# Side-chain replacements in a minibinder against a Cro/CI family regulator

A valine marks this site: it sits beside a leucine on a helix of the target, where both of the binder's interface helices reach it. The target is a Cro/CI family transcriptional regulator from Pseudomonadota, possibly one domain of it, and the binder is a 90-residue minibinder. Nothing here is assayed; all structures and effects on binding are a model's predictions.

Target sequence: MNTEKPLDRAARIVGTQAELARRIGVSKGALNQWKDDGRRIPAEYCPAIERETRAAGEAVTCEEMRPDVAWDVLRMQAAPDERAESATADAQE

Starting binder sequence: SFSIKELEILVDFFKAKRAQRRMMKDEFKANPELGKQYSEMFKKNLRRYFKREGLNVKALDELLKIEEKMSADEFVEYFESMLEEAEENQ

Co-folded model of the target and the binder:
Amino acid sequence: MNTEKPLDRAARIVGTQAELARRIGVSKGALNQWKDDGRRIPAEYCPAIERETRAAGEAVTCEEMRPDVAWDVLRMQAAPDERAESATADAQE
Amino acid sequence: SFSIKELEILVDFFKAKRAQRRMMKDEFKANPELGKQYSEMFKKNLRRYFKREGLNVKALDELLKIEEKMSADEFVEYFESMLEEAEENQ
Repeated sequence: MNTEKPLDRAARIVGTQAELARRIGVSKGALNQWKDDGRRIPAEYCPAIERETRAAGEAVTCEEMRPDVAWDVLRMQAAPDERAESATADAQE
Repeated sequence: SFSIKELEILVDFFKAKRAQRRMMKDEFKANPELGKQYSEMFKKNLRRYFKREGLNVKALDELLKIEEKMSADEFVEYFESMLEEAEENQ
């Protein structure tokens, strides 16, 4: 069972927390502050973190980092159930 | 008009959209139609989200007209000013 927080996992995947901060264009201090109690990774940085971790071999997704955000709004992919097969999700489950 | 909660949600979406467009700058420069498709998909998806959550779609539609007339940076600044004003008037 993985209990590693998404931001810590992202830092491990790219190498270090400092390297993650550099790649996404924030200070290491700002990235540390996102770990504070009651704070969340700002949604604006989630796409960059996902891109950098994916490029490093293991994606940490926007959905993992901010499950409270409706990321389907920001995806280039078609809206859910654009394909006919998706329209029967209730019947399958 | 938007509630404070609606404004905060919208700030997240527009800042994330700006960041995503910045990451895809070269792709959109090489293929402007892709950038147009992304913008249209974002508006469609955001409007669907507002309908789903019972939020103010009419106000959203007016906001998106304004957004079309500005650069991404100008719009984020405009929108953040709107949030600040709403917070001050609370």

The binder's helix 1 runs from that pair, target Val73 and Leu74, toward target Glu44, Pro47 and Arg51. Helix 2 follows the target from Ala70 into the loop carrying Met76. Each mutant is compared with the template, the best design so far, which is initially the starting binder.

## Asp12Thr + Phe42Met

This mutant comes out far behind in the prediction. In the template, Asp12 on helix 1 rests against target Ala43 and forms a salt bridge with target Arg66, while Phe42 on helix 2 covers target Val73 and Leu74. The mutant cannot be placed reliably on the target. The lost charge, the lost ring or both could be responsible.

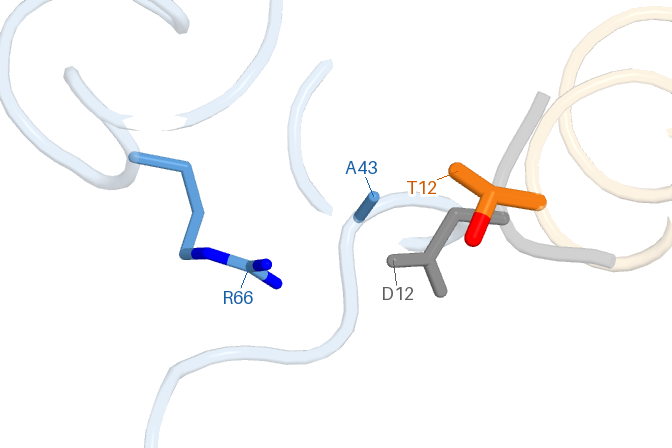
Asp12Thr laid onto the template's pose, with the old side chain gray, the new one orange, and target Ala43 and Arg66 blue. The close-ups each come from a single predicted structure, whose polar contacts are dashed; the text goes by what most predictions agree on, which may be fewer bonds.

## Tyr38Ile + Arg48Phe

Together these replacements are predicted to impair binding severely. Both original residues face the target's loop from helix 2, Tyr38 touching target Met76 and Arg48 touching target Ala79. No trustworthy complex emerges for the mutant, so the effect of a β-branched residue in the helix cannot be separated from that of trading a charge for a ring.

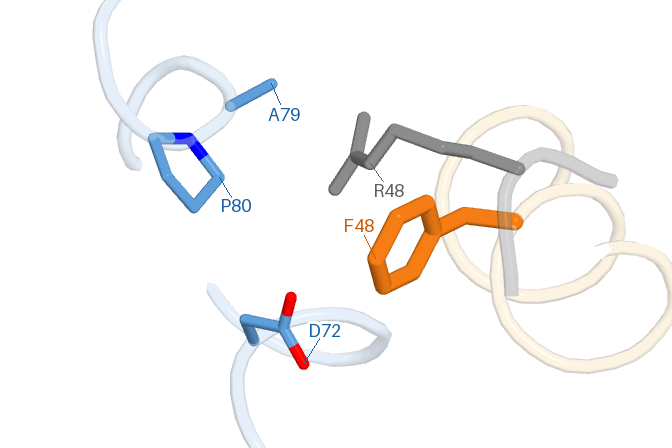
Arg48Phe overlaid on the template's pose, near target Asp72, Ala79 and Pro80.

## Met41Phe

Met41Phe is predicted to be harmless, without improving on the template. The methionine on helix 2 lies against target Gln77 and Ala78, whereas the ring meets target Met76. One loop contact seems about as useful as another, and Met41 stays.

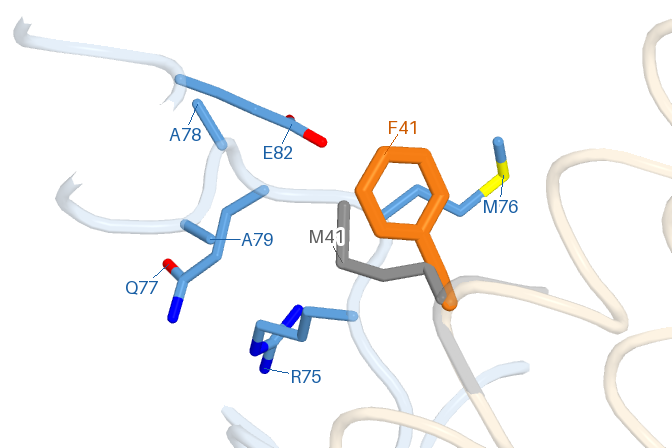
Met41Phe beside the target stretch from Arg75 to Ala79, with target Glu82.

## Tyr38Met

This replacement comes out level with the template and is not kept. Methionine preserves the contact with target Met76, suggesting that it needs no aromatic ring. Elsewhere, binder Phe13 exchanges target Leu74 for Val69, and binder Asp12 approaches the like-charged target Asp68.

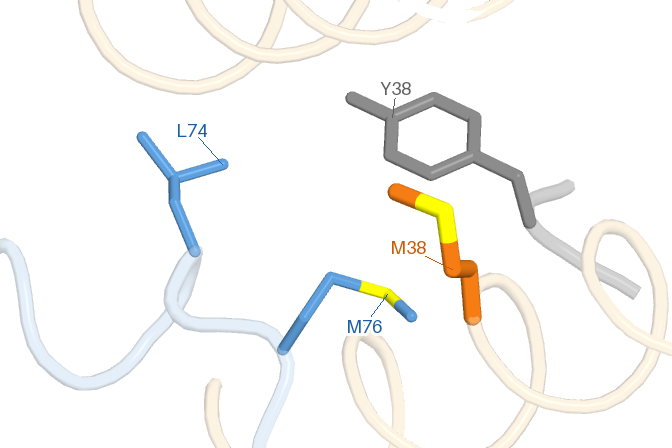
Tyr38Met with target Leu74 and Met76.

## Ala19Arg

Ala19Arg is inferior by the score. Alanine on helix 1 simply abuts target Glu44; arginine adds a salt bridge to it and a hydrogen bond to target Tyr45, and binder Ala16 also reaches Glu44. However, binder Asp12 loses both target Ala43 and its bridge to target Arg66. Accommodating the long side chain may cost more than the new bonds return.

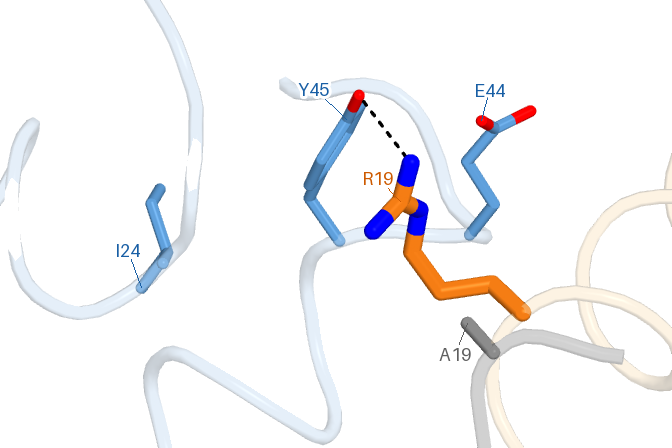
Ala19Arg among target Ile24, Glu44 and Tyr45.

## Met23Phe

Phenylalanine here is predicted to diminish binding greatly. Met23 on helix 1 lies across target Pro47, Ala48 and Arg51, and its backbone hydrogen-bonds to that arginine. The mutant has no dependable placement. Plausibly, a rigid ring cannot follow a surface that flexible methionine fits.

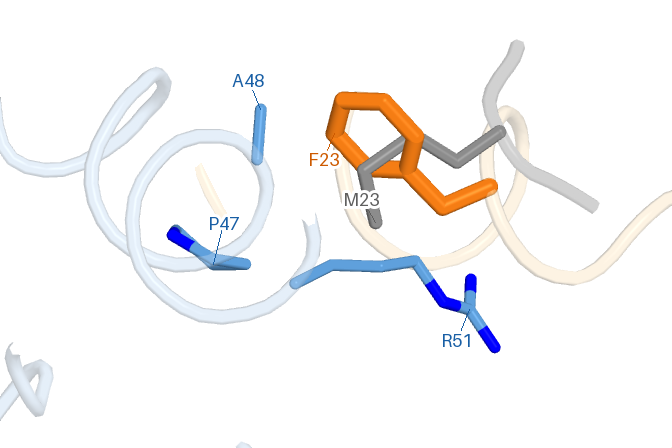
Met23Phe with target Pro47, Ala48 and Arg51.

## Ala16Asp

The Ala16Asp mutant falls far behind in the prediction. The template's alanine, on helix 1, sets its methyl group against target Leu74. With aspartate the model finds no convincing arrangement, probably because a larger, charged group would have to shed water against a nonpolar surface.

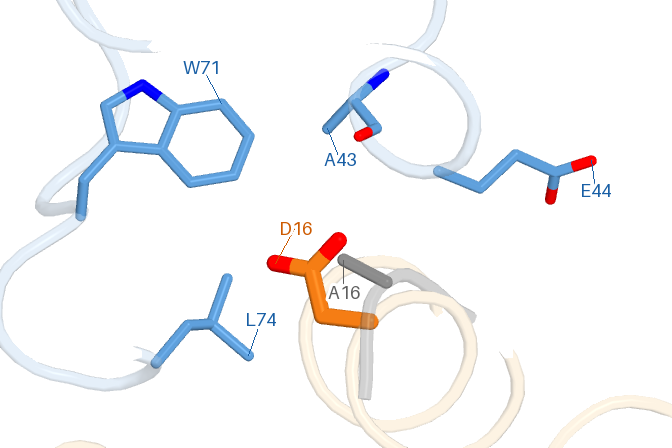
Ala16Asp superposed on the template's pose, among target Ala43, Glu44, Trp71 and Leu74.

## Tyr49Lys

Tyr49Lys is predicted to be very harmful. The tyrosine on helix 2 covers target Ala70 and Val73, while the mutant's position is too uncertain to assign contacts. A slender, charged lysine is likely a poor substitute for a broad ring over these small nonpolar residues.

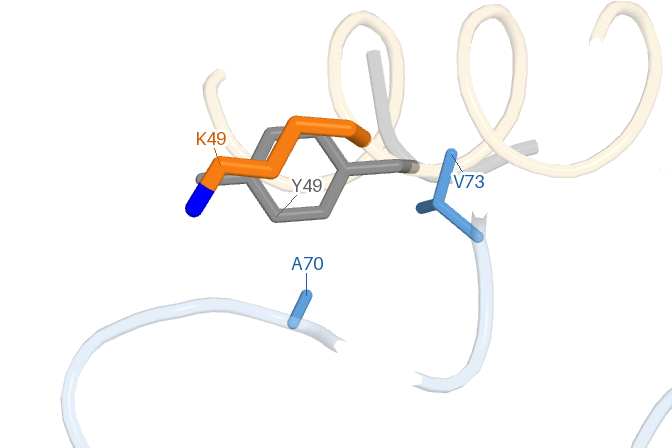
Tyr49Lys laid onto the template's pose at target Ala70 and Val73.

## Met41Leu

Predicted binding is essentially unchanged by Met41Leu. Leucine touches target Met76 and Gln77 instead of Gln77 and Ala78, and binder Arg18 gains a salt bridge with target Glu44. Position 41 again appears tolerant, and the template stands.

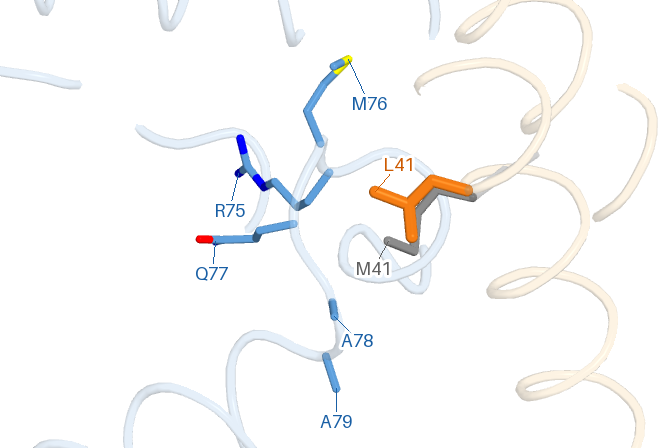
Met41Leu along the target stretch from Arg75 to Ala79.

## Phe42Asp

This replacement is predicted to impair binding. Aspartate hardly reaches target Val73 and Leu74, which the ring covers, and the binder shifts. Binder Asn45 loses its hydrogen bond to the backbone of target Asp72, and binder Ala16 moves from target Leu74 to Trp71. A new bridge from binder Arg18 to target Glu44 apparently cannot offset the lost nonpolar cover.

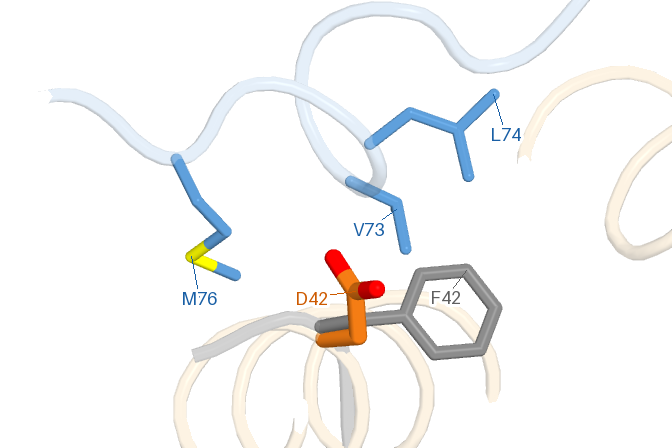
Phe42Asp with target Val73, Leu74 and Met76, the template binder laid onto the new pose.

## Phe13Tyr

Phe13Tyr comes out behind in the prediction. Phe13 on helix 1 contacts target Ala70, Val73 and Leu74. Tyrosine keeps these, adds target Val69 and hydrogen-bonds to the Ala70 backbone, yet binder Met23 loses its backbone bond to target Arg51. Extra bulk here may disturb the seating of the helix farther along.

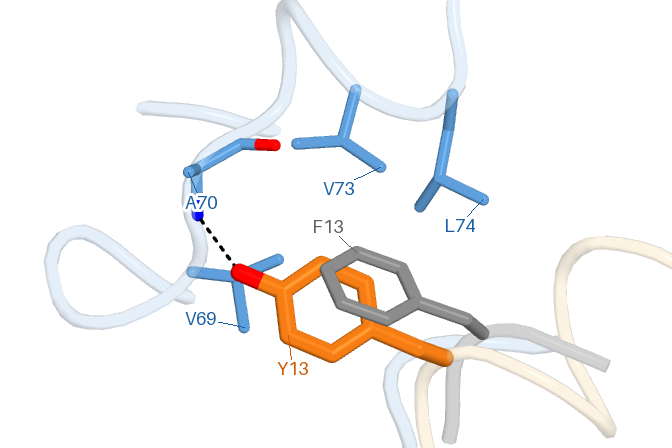
Phe13Tyr against target Val69, Ala70, Val73 and Leu74.

## Tyr49Arg

By the score, Tyr49Arg is far inferior. As with lysine, removing the ring from target Ala70 and Val73 leaves no credible docking. Even the flat guanidinium group seems unable to stand in for an uncharged aromatic face.

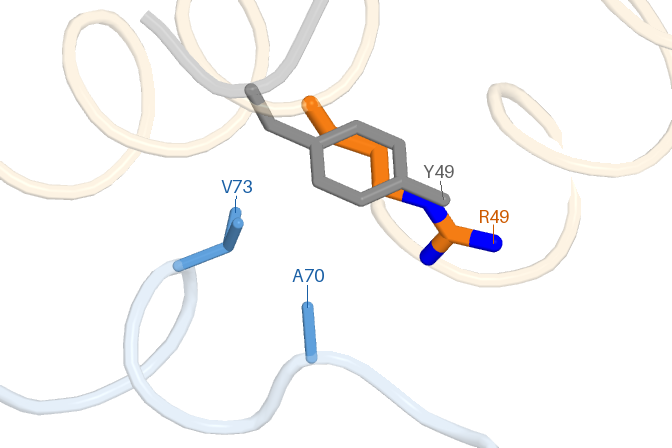
Tyr49Arg overlaid on the template's pose, with target Ala70 and Val73.

## Phe42Leu

Leucine at position 42 is predicted to diminish binding. It retains target Leu74 but no longer reaches Val73. Binder Phe13 also leaves target Ala70, and the hydrogen bonds from binder Met23 to target Arg51 and binder Asn45 to target Asp72 disappear. Taken with Phe42Asp, this suggests that the position needs the ring's reach as well as its hydrophobicity.

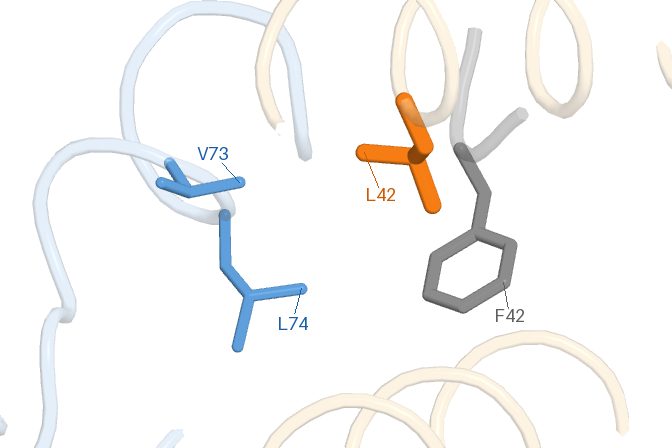
Phe42Leu facing target Val73 and Leu74.

## Phe13Leu

Phe13Leu is predicted to boost binding greatly, and this mutant becomes the template. Leucine gives up target Ala70 but holds Val73 and Leu74. Binder Ala16 moves from target Leu74 to Trp71, and binder Asp12 nears target Asp68 despite their like charges. Given the tyrosine result, a smaller side chain may let helix 1 settle better, though the contacts alone do not explain so large a gain.

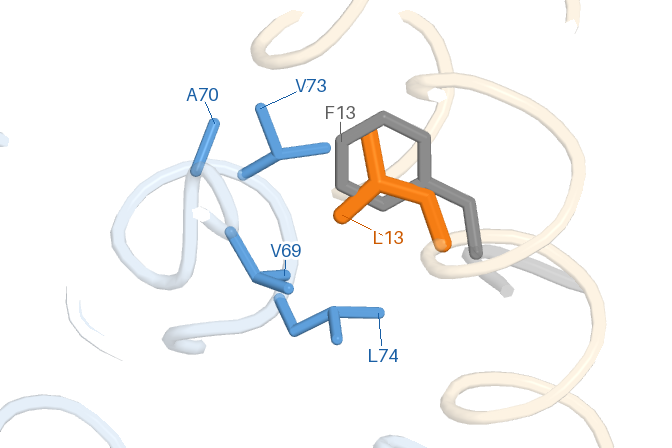
Phe13Leu with target Val69, Ala70, Val73 and Leu74.

## Met23Glu

Against the new template, Met23Glu is predicted to be harmful. Glutamate forms a salt bridge with target Arg51 and still touches Ala48, but loses methionine's contact with target Pro47 and the backbone hydrogen bond. Nonpolar packing appears to be worth more here than an ion pair competing with water.

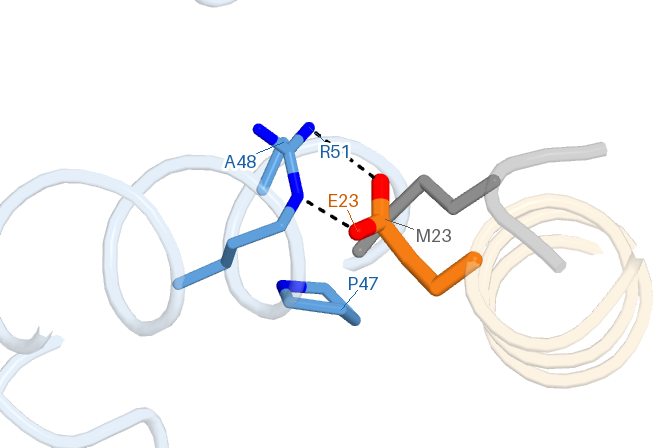
Met23Glu beside target Pro47, Ala48 and Arg51.

## Ala19Lys

This mutant lands far behind in the prediction. Lysine extends alanine's contact with target Glu44 to Tyr45 but forms no salt bridge, and binder Ala16 loses target Trp71. As with arginine, a long cationic residue seems to unsettle neighboring parts of helix 1.

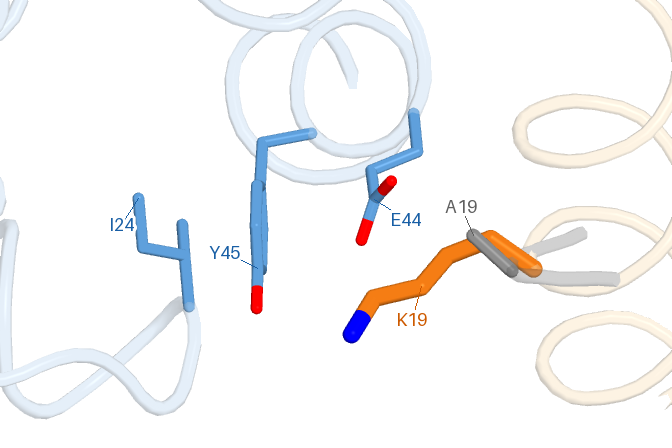
Ala19Lys near target Ile24, Glu44 and Tyr45.

## Gln20Ile

Gln20Ile is predicted to improve binding and joins Phe13Leu in the template. Glutamine on helix 1 only grazes target Leu74, whereas isoleucine fits against both target Pro47 and Leu74. Binder Tyr38 also gains a hydrogen bond to the Leu74 backbone. The branched hydrocarbon probably fills a nonpolar gap between these two parts of the site.

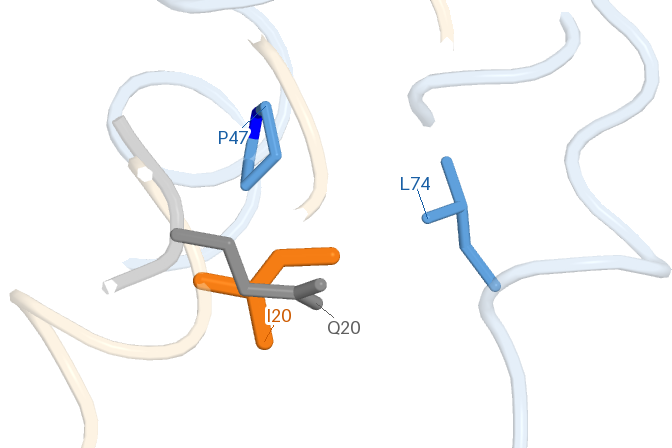
Gln20Ile with target Pro47 and Leu74.

## Met41Gly

Removing this side chain is predicted to be neutral, and the replacement is not carried forward. In the current template Met41 touches target Arg75 and Met76; glycine makes no lasting contact. The binder shifts, its Ala16 reaching target Leu74 and its Ile20 and Met24 reaching target Gln92. Like phenylalanine and leucine here, glycine suggests that position 41 contributes little.

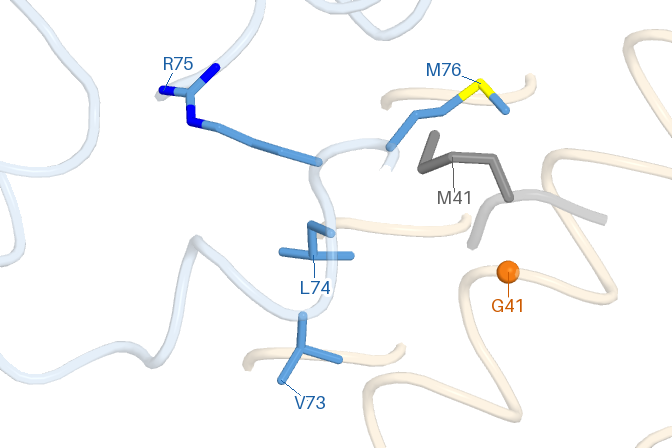
Met41Gly beside target Val73, Leu74, Arg75 and Met76.

## Met23Leu + Phe79Leu

The double mutant is superior by the score, and both replacements are kept. Leu23 retains target Pro47 and Ala48 and the backbone hydrogen bond to target Arg51, though it no longer packs against that arginine. Binder position 79, on helix 4, has no persistent target contact before or after. A compact leucine may suit the Pro47 surface, but an effect through the binder's fold is possible, and neither replacement is tested alone.

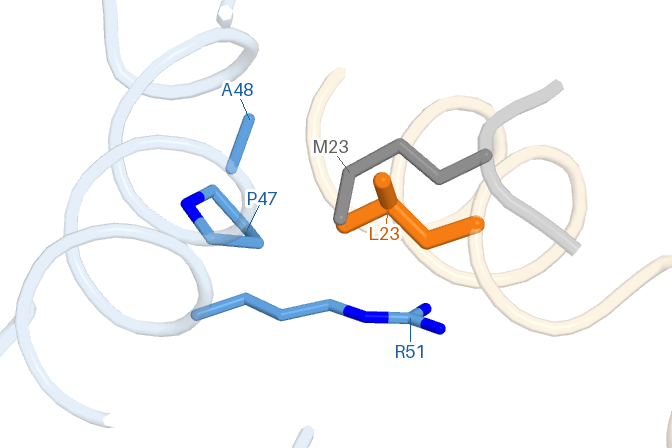
Met23Leu against target Pro47, Ala48 and Arg51.

## Phe13Leu + Gln20Ile + Met23Leu + Phe79Leu

This combination is the best of the series. It comes out far ahead of the starting binder in the prediction, with a confidently modelled interface.

Final binder sequence: SFSIKELEILVDLFKAKRAIRRLMKDEFKANPELGKQYSEMFKKNLRRYFKREGLNVKALDELLKIEEKMSADEFVEYLESMLEEAEENQ

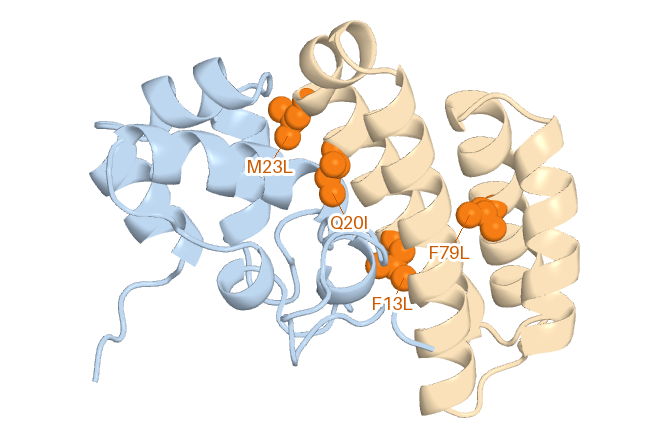
The whole final complex, with the target pale blue, the binder pale orange and the side chains that differ from the start as orange spheres.

## What this target wants

The predictions favor closely fitted nonpolar cover for target Val73 and Leu74, extending to Pro47. On the binder's helix 1, that means aliphatic side chains: leucine at 13, isoleucine at 20, leucine or methionine at 23, and small alanines at 16 and 19. On helix 2 they favor rings, Phe42 and Tyr49. Position 41 is permissive, and position 38 accepts methionine in the starting design.

Around this core, the final model pairs binder Asp12, Arg18 and Arg52 with target Arg66, Glu44 and Asp72, respectively, and binder Asn45 hydrogen-bonds to the target's Val73 backbone. No mutant isolates the value of these polar contacts.

The predictions argue against aromatic bulk at binder positions 13 and 23, a smaller residue at 42, long basic residues at 19 and 49, and acidic residues at 16, 23 and 42. Even where a replacement adds a salt bridge or hydrogen bond, they favor the nonpolar side chain that fits.